User: Which surface does this antibody Fv cover on its target, a CoA-binding protein from Bacteroidota, or possibly one domain of it?

Target sequence: MRESKRTLVIGATPKPERYAYMATEMLHDFGHEVIPYGIKKGAIGEFTILNEWPTDDNFDTITLYINPNIQENFYDRILALKPNRIIFNPGTENLVLTKMAQSQNIVTLEACTLVLLRTNQY

Starting Fv: VH: QVQLVESGGGVVQPGRSLRLSCAASGFTFSSYGMHWVRQAPGKGLEWVAVIWVVKNNKYSVDSVKGRFTISRDNSKNTLFLQMNSLRAEDTAVYYCAKDLEASSVWKYMDVWGQGTTVTVSS VL: QSVLTQPPSVSAAPGQKVTISCSGSSSLFEFGFVSWYQQLPGTAPKLLIYDVSKRPSGIPDRFSGSKSGTSTTLGITGLQTGDEADYYCGTLDLITADLVFGGGTKLTVL

Predicted complex (target, then binder):
Amino acid sequence: MRESKRTLVIGATPKPERYAYMATEMLHDFGHEVIPYGIKKGAIGEFTILNEWPTDDNFDTITLYINPNIQENFYDRILALKPNRIIFNPGTENLVLTKMAQSQNIVTLEACTLVLLRTNQY
Amino acid sequence: QVQLVESGGGVVQPGRSLRLSCAASGFTFSSYGMHWVRQAPGKGLEWVAVIWVVKNNKYSVDSVKGRFTISRDNSKNTLFLQMNSLRAEDTAVYYCAKDLEASSVWKYMDVWGQGTTVTVSS
Amino acid sequence: QSVLTQPPSVSAAPGQKVTISCSGSSSLFEFGFVSWYQQLPGTAPKLLIYDVSKRPSGIPDRFSGSKSGTSTTLGITGLQTGDEADYYCGTLDLITADLVFGGGTKLTVL
């Protein structure tokens, strides 16, 4: 049985053709606790998209589906959650946030969450 | 100089097995993902499988899943492909290839071996 | 059948420029990860271009890559007879995790 990695998906959307939607479903199907967060209202299957910033700090992983410009509004909030890992999905790569996270011993990874899940690298 | 040398090809009947080897030199083998790619006579390239450096993570194309197993022995700098239940459509030249970037196994294949030929016919 | 489409052949004279196209769905090209491989007759493939437009060490700048929407293009300037080869585009499918290749393009230098 695979260990669950509690995951915050930042940039969640109710549009099923978007990677953040697919990642939320696949994280769940692979046995991970998933919290989808974004500004858009709606649901991803059974999950209601969280629109208020989470206040607990027990996430293992934060996976980003927001571009670097939007990320600037989240640096302090993301780091305050103290995740073990931040995943920068394609198009979200950000050297500034990467260096900030690494200075706090947070693992950073430029990868596709769907590929990591399918290849058993999550 | 990075070098990959495949061996173990041959002529076999359908349903039989072969084990391919790829001897690697000139780089830190254990730090890179490794691939098998095949090319049927007069045809294009078909990616077959990859093995990453962490936790023996591996992935293969659906047409060979359950029949082919990619593996590595880092102490001997050797990549393997175990091919079971061979079919006529598996006839090809089989190449091993090194991933371009350390620890990035699915992106790009910068060094290829010269290939070993597998012929499956009755 | 390949989900990436390349012309089966192209030709041009020594010293000229040629382009080789690779077409597919926009979802395959949205984020890059497109690569190009050269296969000289009777030899193994060789990486020419990765991440759409980057050249590995040792590849001359007369080889170039670009993308738009549903296609990518390999450009070769200053053609030489030694460029006569098969050329393959490839990309990582982010949904299936497969590497997919185009069907290949035979370049003839006349």

Advisor: It covers a largely nonpolar patch formed by the target's helical residues Tyr19, Met22, Val115, Arg118 and Thr119, together with loop residues Pro90, Gly91, Ala111, Cys112, Asn120 and Gln121. The light chain sits over Tyr19, Met22 and Pro90, while the heavy chain mainly faces Thr119 and Gln121. Numbering runs sequentially along each chain, with no antibody scheme. All structures and binding outcomes here are computer predictions, not measurements.

User: What does heavy Y59V + light I95E do?

Advisor: Computed binding goes down sharply. In the parent, heavy Tyr59 in CDR-H2 rests against target Thr119, while light Ile95 in CDR-L3 contacts target Tyr19 and Met22 and makes a backbone hydrogen bond to Arg118. The mutant has no reliable pose. Losing a ring and placing a charge against nonpolar residues could both cost something, but their effects cannot be separated.

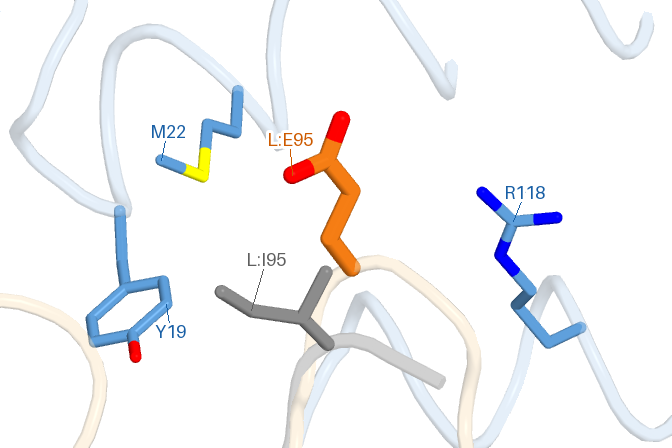
Light I95E, with the old side chain gray, the new one orange, and target Tyr19, Met22 and Arg118 blue. In every panel, a dashed line is a polar contact in that particular model; some don't hold up in repeat predictions, and the text doesn't count them.

User: How about heavy W52L?

Advisor: It is predicted to be strongly deleterious, so the starting design remains the parent. Heavy Trp52 in CDR-H2 lies against target Thr119 and Gln121 and hydrogen-bonds to the latter. Leucine is smaller and its side chain cannot make that bond, which may matter in this parent, though the mutant's placement is too uncertain to tell.

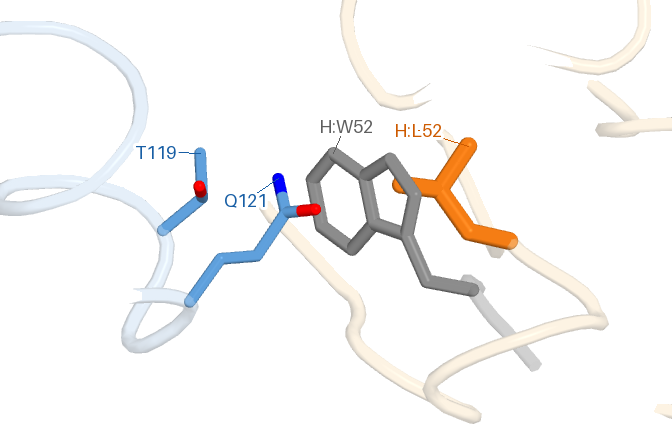
Heavy W52L beside target Thr119 and Gln121.

User: And light T96D?

Advisor: This mutant is predicted to bind far more weakly. Light Thr96 in CDR-L3 only grazes target Arg118. An aspartate might seem a natural partner for arginine, yet no dependable complex emerges, and so slight an original contact does not explain the drop.

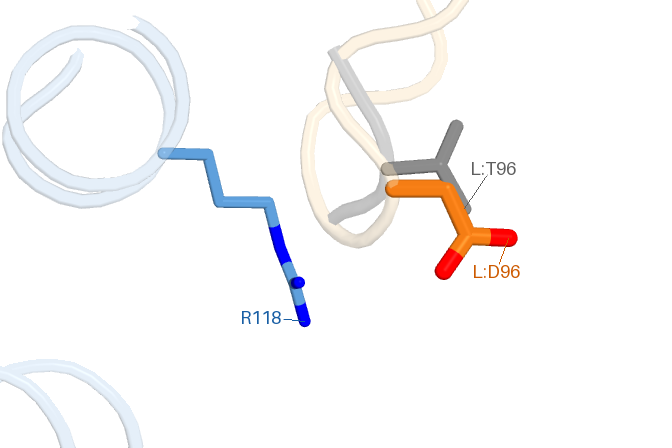
Light T96D near target Arg118.

User: What happens with light F31L?

Advisor: It is computed to be highly unfavorable. Light Phe31 in CDR-L1 spans target Tyr19, Pro90 and Gly91, and with leucine the Fv cannot be placed confidently. A flat ring suits tyrosine, proline and the exposed backbone of glycine, so hydrophobicity alone is probably insufficient here.

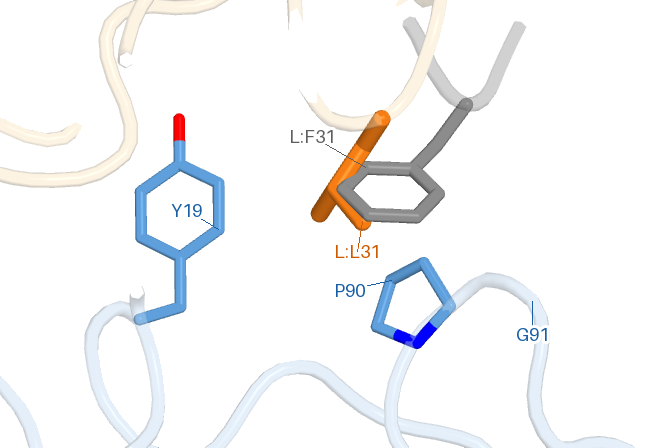
Light F31L with target Tyr19, Pro90 and Gly91.

User: What about heavy V105L + light I95V?

Advisor: Computed binding goes up, and this mutant becomes the parent. In CDR-H3, heavy Val105 only brushes target Gln121, whereas the longer leucine settles against Val115. Light Val95, one carbon smaller than isoleucine, gives up target Tyr19 but retains Met22 and the backbone hydrogen bond to Arg118.

Elsewhere, heavy Trp106 leaves target Ala111 and gains Thr119, heavy Asn57 hydrogen-bonds to target Gln121, and light Glu30 forms a salt bridge with target Arg18. Better nonpolar coverage of the target helix is a plausible reason for the gain, but neither mutation can be credited alone.

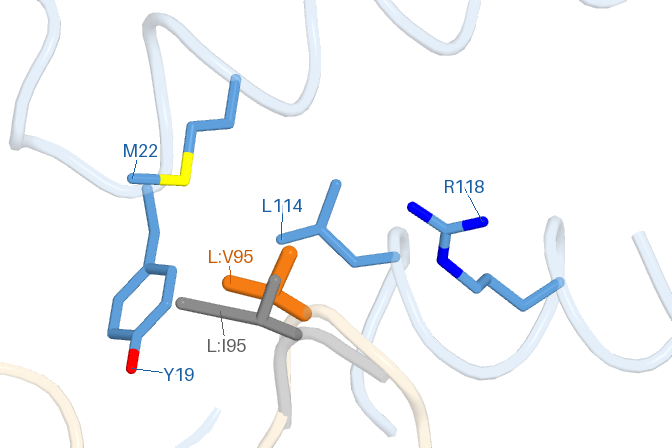
Light I95V among target Tyr19, Met22, Leu114 and Arg118.

User: How does heavy W52L fare in this parent?

Advisor: It is predicted to be neutral and is not carried forward. Here neither tryptophan nor leucine at heavy position 52 holds a consistent contact with the target, so there is presumably little to lose or gain.

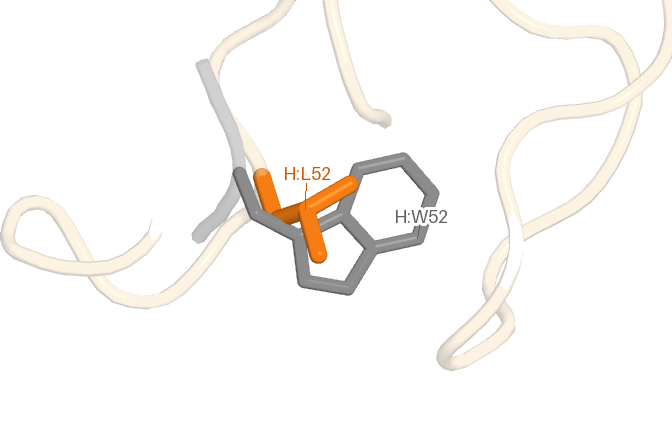
Heavy W52L, with no target residue near enough to be drawn.

User: What does light S27Y + V95E give?

Advisor: Computed binding falls steeply. Light Tyr27 in CDR-L1 preserves the serine's backbone hydrogen bond to target Tyr19 and adds packing against it. Light Glu95, like the valine, touches target Met22 and bonds through its backbone to Arg118. The contacts therefore show no obvious loss. A carboxylate against methionine may be costly to strip of water, which fits both Glu95 mutants, although each carries a second mutation.

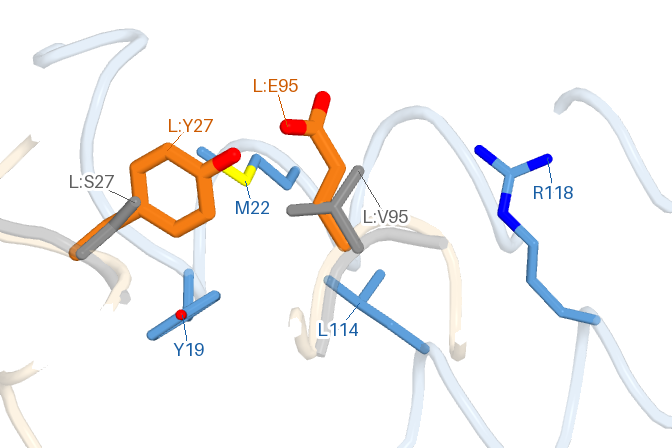
Light S27Y + V95E with target Tyr19, Met22, Leu114 and Arg118.

User: And light A97W?

Advisor: The prediction is much weaker binding. Light Ala97 in CDR-L3 sits against target Val115, and the tryptophan mutant yields no trustworthy pose. A site that a methyl group already reaches probably has no room for an indole.

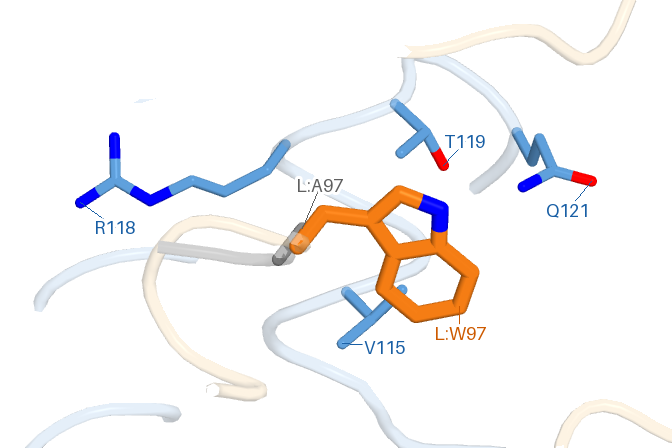
Light A97W laid onto the parent's pose, with target Val115, Arg118, Thr119 and Gln121.

User: What happens with heavy W106Y?

Advisor: It is predicted to be beneficial and joins the parent. Heavy Tyr106 in CDR-H3 covers target Val115 and Thr119, just as the tryptophan does. Heavy Ser104 gains a backbone hydrogen bond to target Gln121, while heavy Asn57 loses its bond to that residue and light Glu30 loses its salt bridge to target Arg18. The smaller ring may let the loop settle better while keeping an aromatic face on the helix.

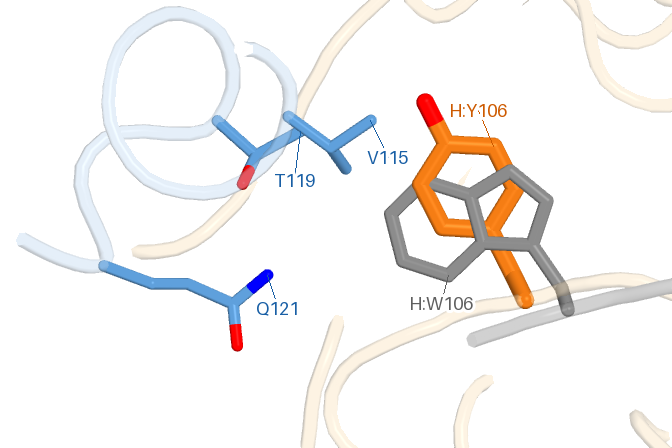
Heavy W106Y beside target Val115, Thr119 and Gln121.

User: How about light L94W?

Advisor: That mutation is computed to be very unfavorable. Light Leu94 in CDR-L3 nestles against target Tyr19 and Cys112. With tryptophan there is no convincing arrangement of the complex, perhaps because the rigid double ring is too bulky for the space.

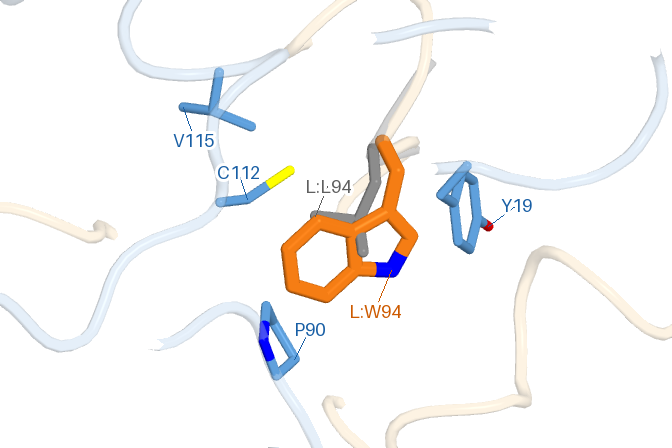
Light L94W among target Tyr19, Pro90, Cys112 and Val115.

User: What does heavy W52L do with heavy Tyr106 in place?

Advisor: The mutant is predicted to bind far more tightly, and it becomes the parent. Before the mutation, heavy Trp52 contacts target Thr119 and Gln121, without the hydrogen bond it has in the starting design. Leucine keeps only the Gln121 contact, so the contacts alone do not account for the gain.

The same mutation is thus predicted to be strongly deleterious, neutral or strongly beneficial, depending on the parent. The latter two parents differ only at heavy position 106, which also meets target Thr119. This suggests that heavy positions 52 and 106 influence each other's fit.

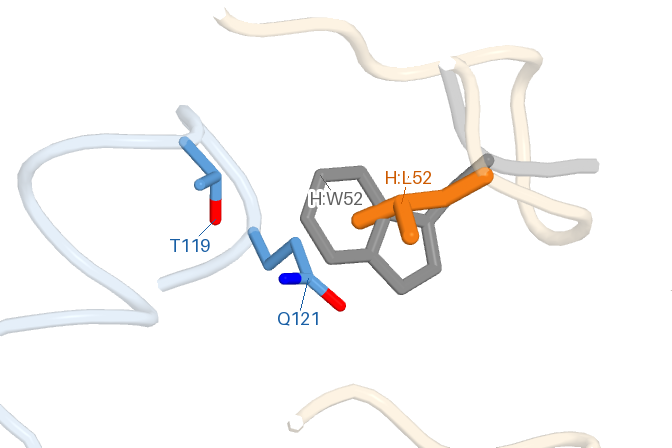
Heavy W52L next to target Thr119 and Gln121.

User: What about heavy Y106W + light L94P?

Advisor: Computed binding goes down by a wide margin. Heavy Trp106 still covers target Val115 and Thr119, and light Pro94 keeps target Tyr19 and Cys112 while adding Leu114. Heavy Asn57 and Ser104 gain hydrogen bonds to target Gln121 and the Glu110 backbone, respectively, and heavy Leu105 reaches target Cys112.

However, heavy Leu52 loses target Gln121, light Phe31 loses target Gly91, and light Val95 loses target Met22. Proline may distort CDR-L3 and tryptophan may displace heavy Leu52, but this mutant cannot distinguish the two.

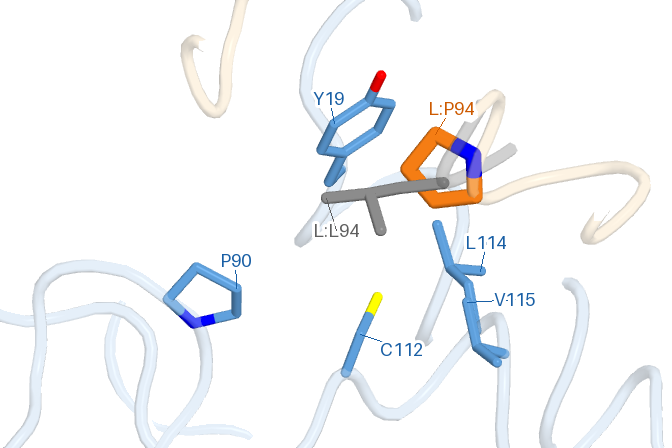
Light L94P with target Tyr19, Pro90, Cys112, Leu114 and Val115.

User: And heavy Y106W + light V95W?

Advisor: The pair is predicted to be strongly deleterious. Heavy Trp106 again retains target Val115 and Thr119. Light Trp95 keeps target Met22 and the backbone bond to Arg118, and extends to Met26. The same heavy Asn57 and Ser104 hydrogen bonds appear, along with the light Glu30 salt bridge, but heavy Leu52 comes off target Gln121 and heavy Tyr59 comes off target Arg118. Both mutants that restore heavy Trp106 lose the Leu52 contact, hinting at a poor match, though the bulk of light Trp95 could also contribute.

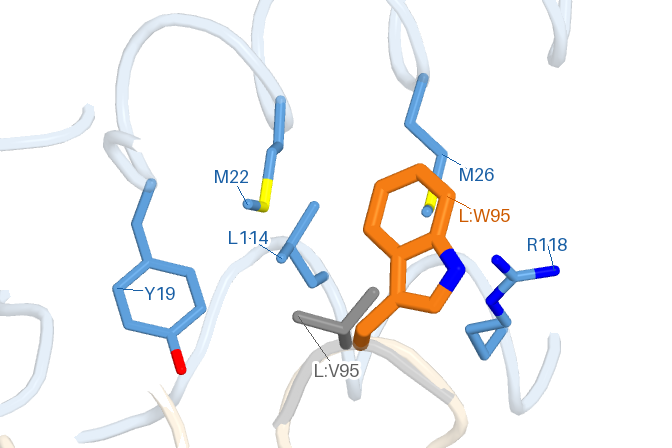
Light V95W among target Tyr19, Met22, Met26, Leu114 and Arg118.

User: What does heavy Y106K do?

Advisor: Binding is predicted to be much weaker. Heavy Tyr106 lies on target Val115 and Thr119, whereas lysine finds no lasting contact. Heavy Leu105 picks up target Cys112, but light Ser27 loses its backbone hydrogen bond to target Tyr19. A flexible, charged chain is probably a poor substitute for a ring on this uncharged spot.

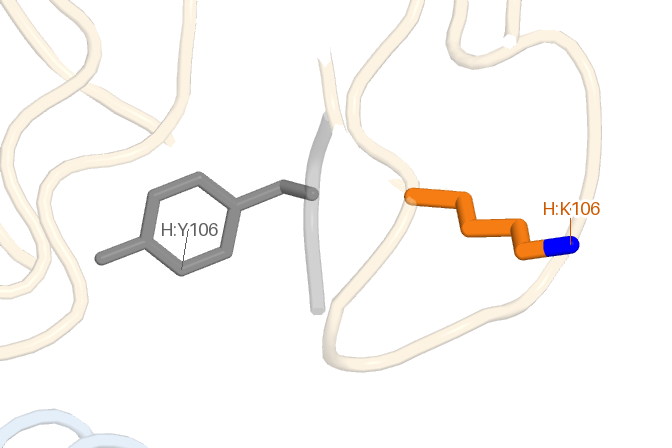
Heavy Y106K, with the parent laid onto the mutant's pose and no target residue near enough to be drawn.

User: Which design ranks highest, and what does this target want from a binder?

Advisor: The top design carries heavy W52L + V105L + W106Y and light I95V. It is predicted to bind far more tightly than the start, with a confidently modelled interface.

Its sequence: VH: QVQLVESGGGVVQPGRSLRLSCAASGFTFSSYGMHWVRQAPGKGLEWVAVILVVKNNKYSVDSVKGRFTISRDNSKNTLFLQMNSLRAEDTAVYYCAKDLEASSLYKYMDVWGQGTTVTVSS VL: QSVLTQPPSVSAAPGQKVTISCSGSSSLFEFGFVSWYQQLPGTAPKLLIYDVSKRPSGIPDRFSGSKSGTSTTLGITGLQTGDEADYYCGTLDLVTADLVFGGGTKLTVL

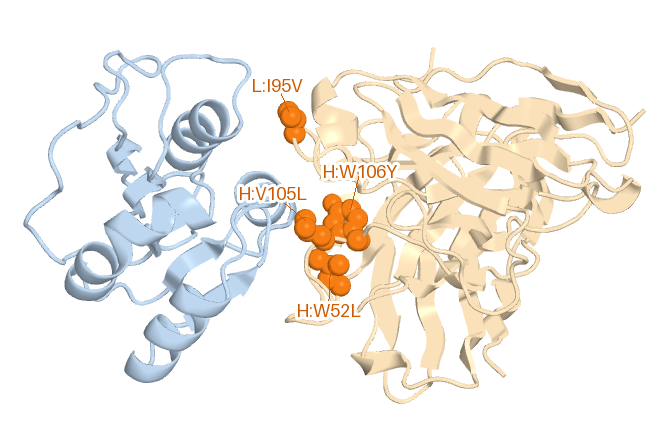
The whole final complex, with the target pale blue, the binder pale orange and the side chains that differ from the start as orange spheres.

On the light chain, the predictions favor an aromatic Phe31 over target Tyr19, Pro90 and Gly91, with light Phe33 also on Pro90. CDR-L3 does best with modest nonpolar side chains: Leu94 on target Tyr19 and Cys112, Val95 on target Met22, and a small Ala97 against target Val115 and Arg118. The backbones of light Ser27 and Val95 supply hydrogen bonds to target Tyr19 and Arg118.

On the heavy chain, they favor aliphatic Leu105 and aromatic Tyr106 over target Val115, with Tyr106 also covering Thr119 and heavy Tyr59 lying on target Arg118 and Thr119. Heavy Leu52 and Asn57 meet target Gln121, but that leucine is computed to be favorable only in the parent with Tyr106.

The predictions argue against tryptophan at light 94 or 97, leucine at light 31, aspartate at light 96 and lysine at heavy 106. Proline at light 94 and glutamate or tryptophan at light 95 are suspect too, though seen only in double mutants. Extra contacts do not reliably raise computed binding here, and side chains that fit both the surface and their neighbors appear to matter more.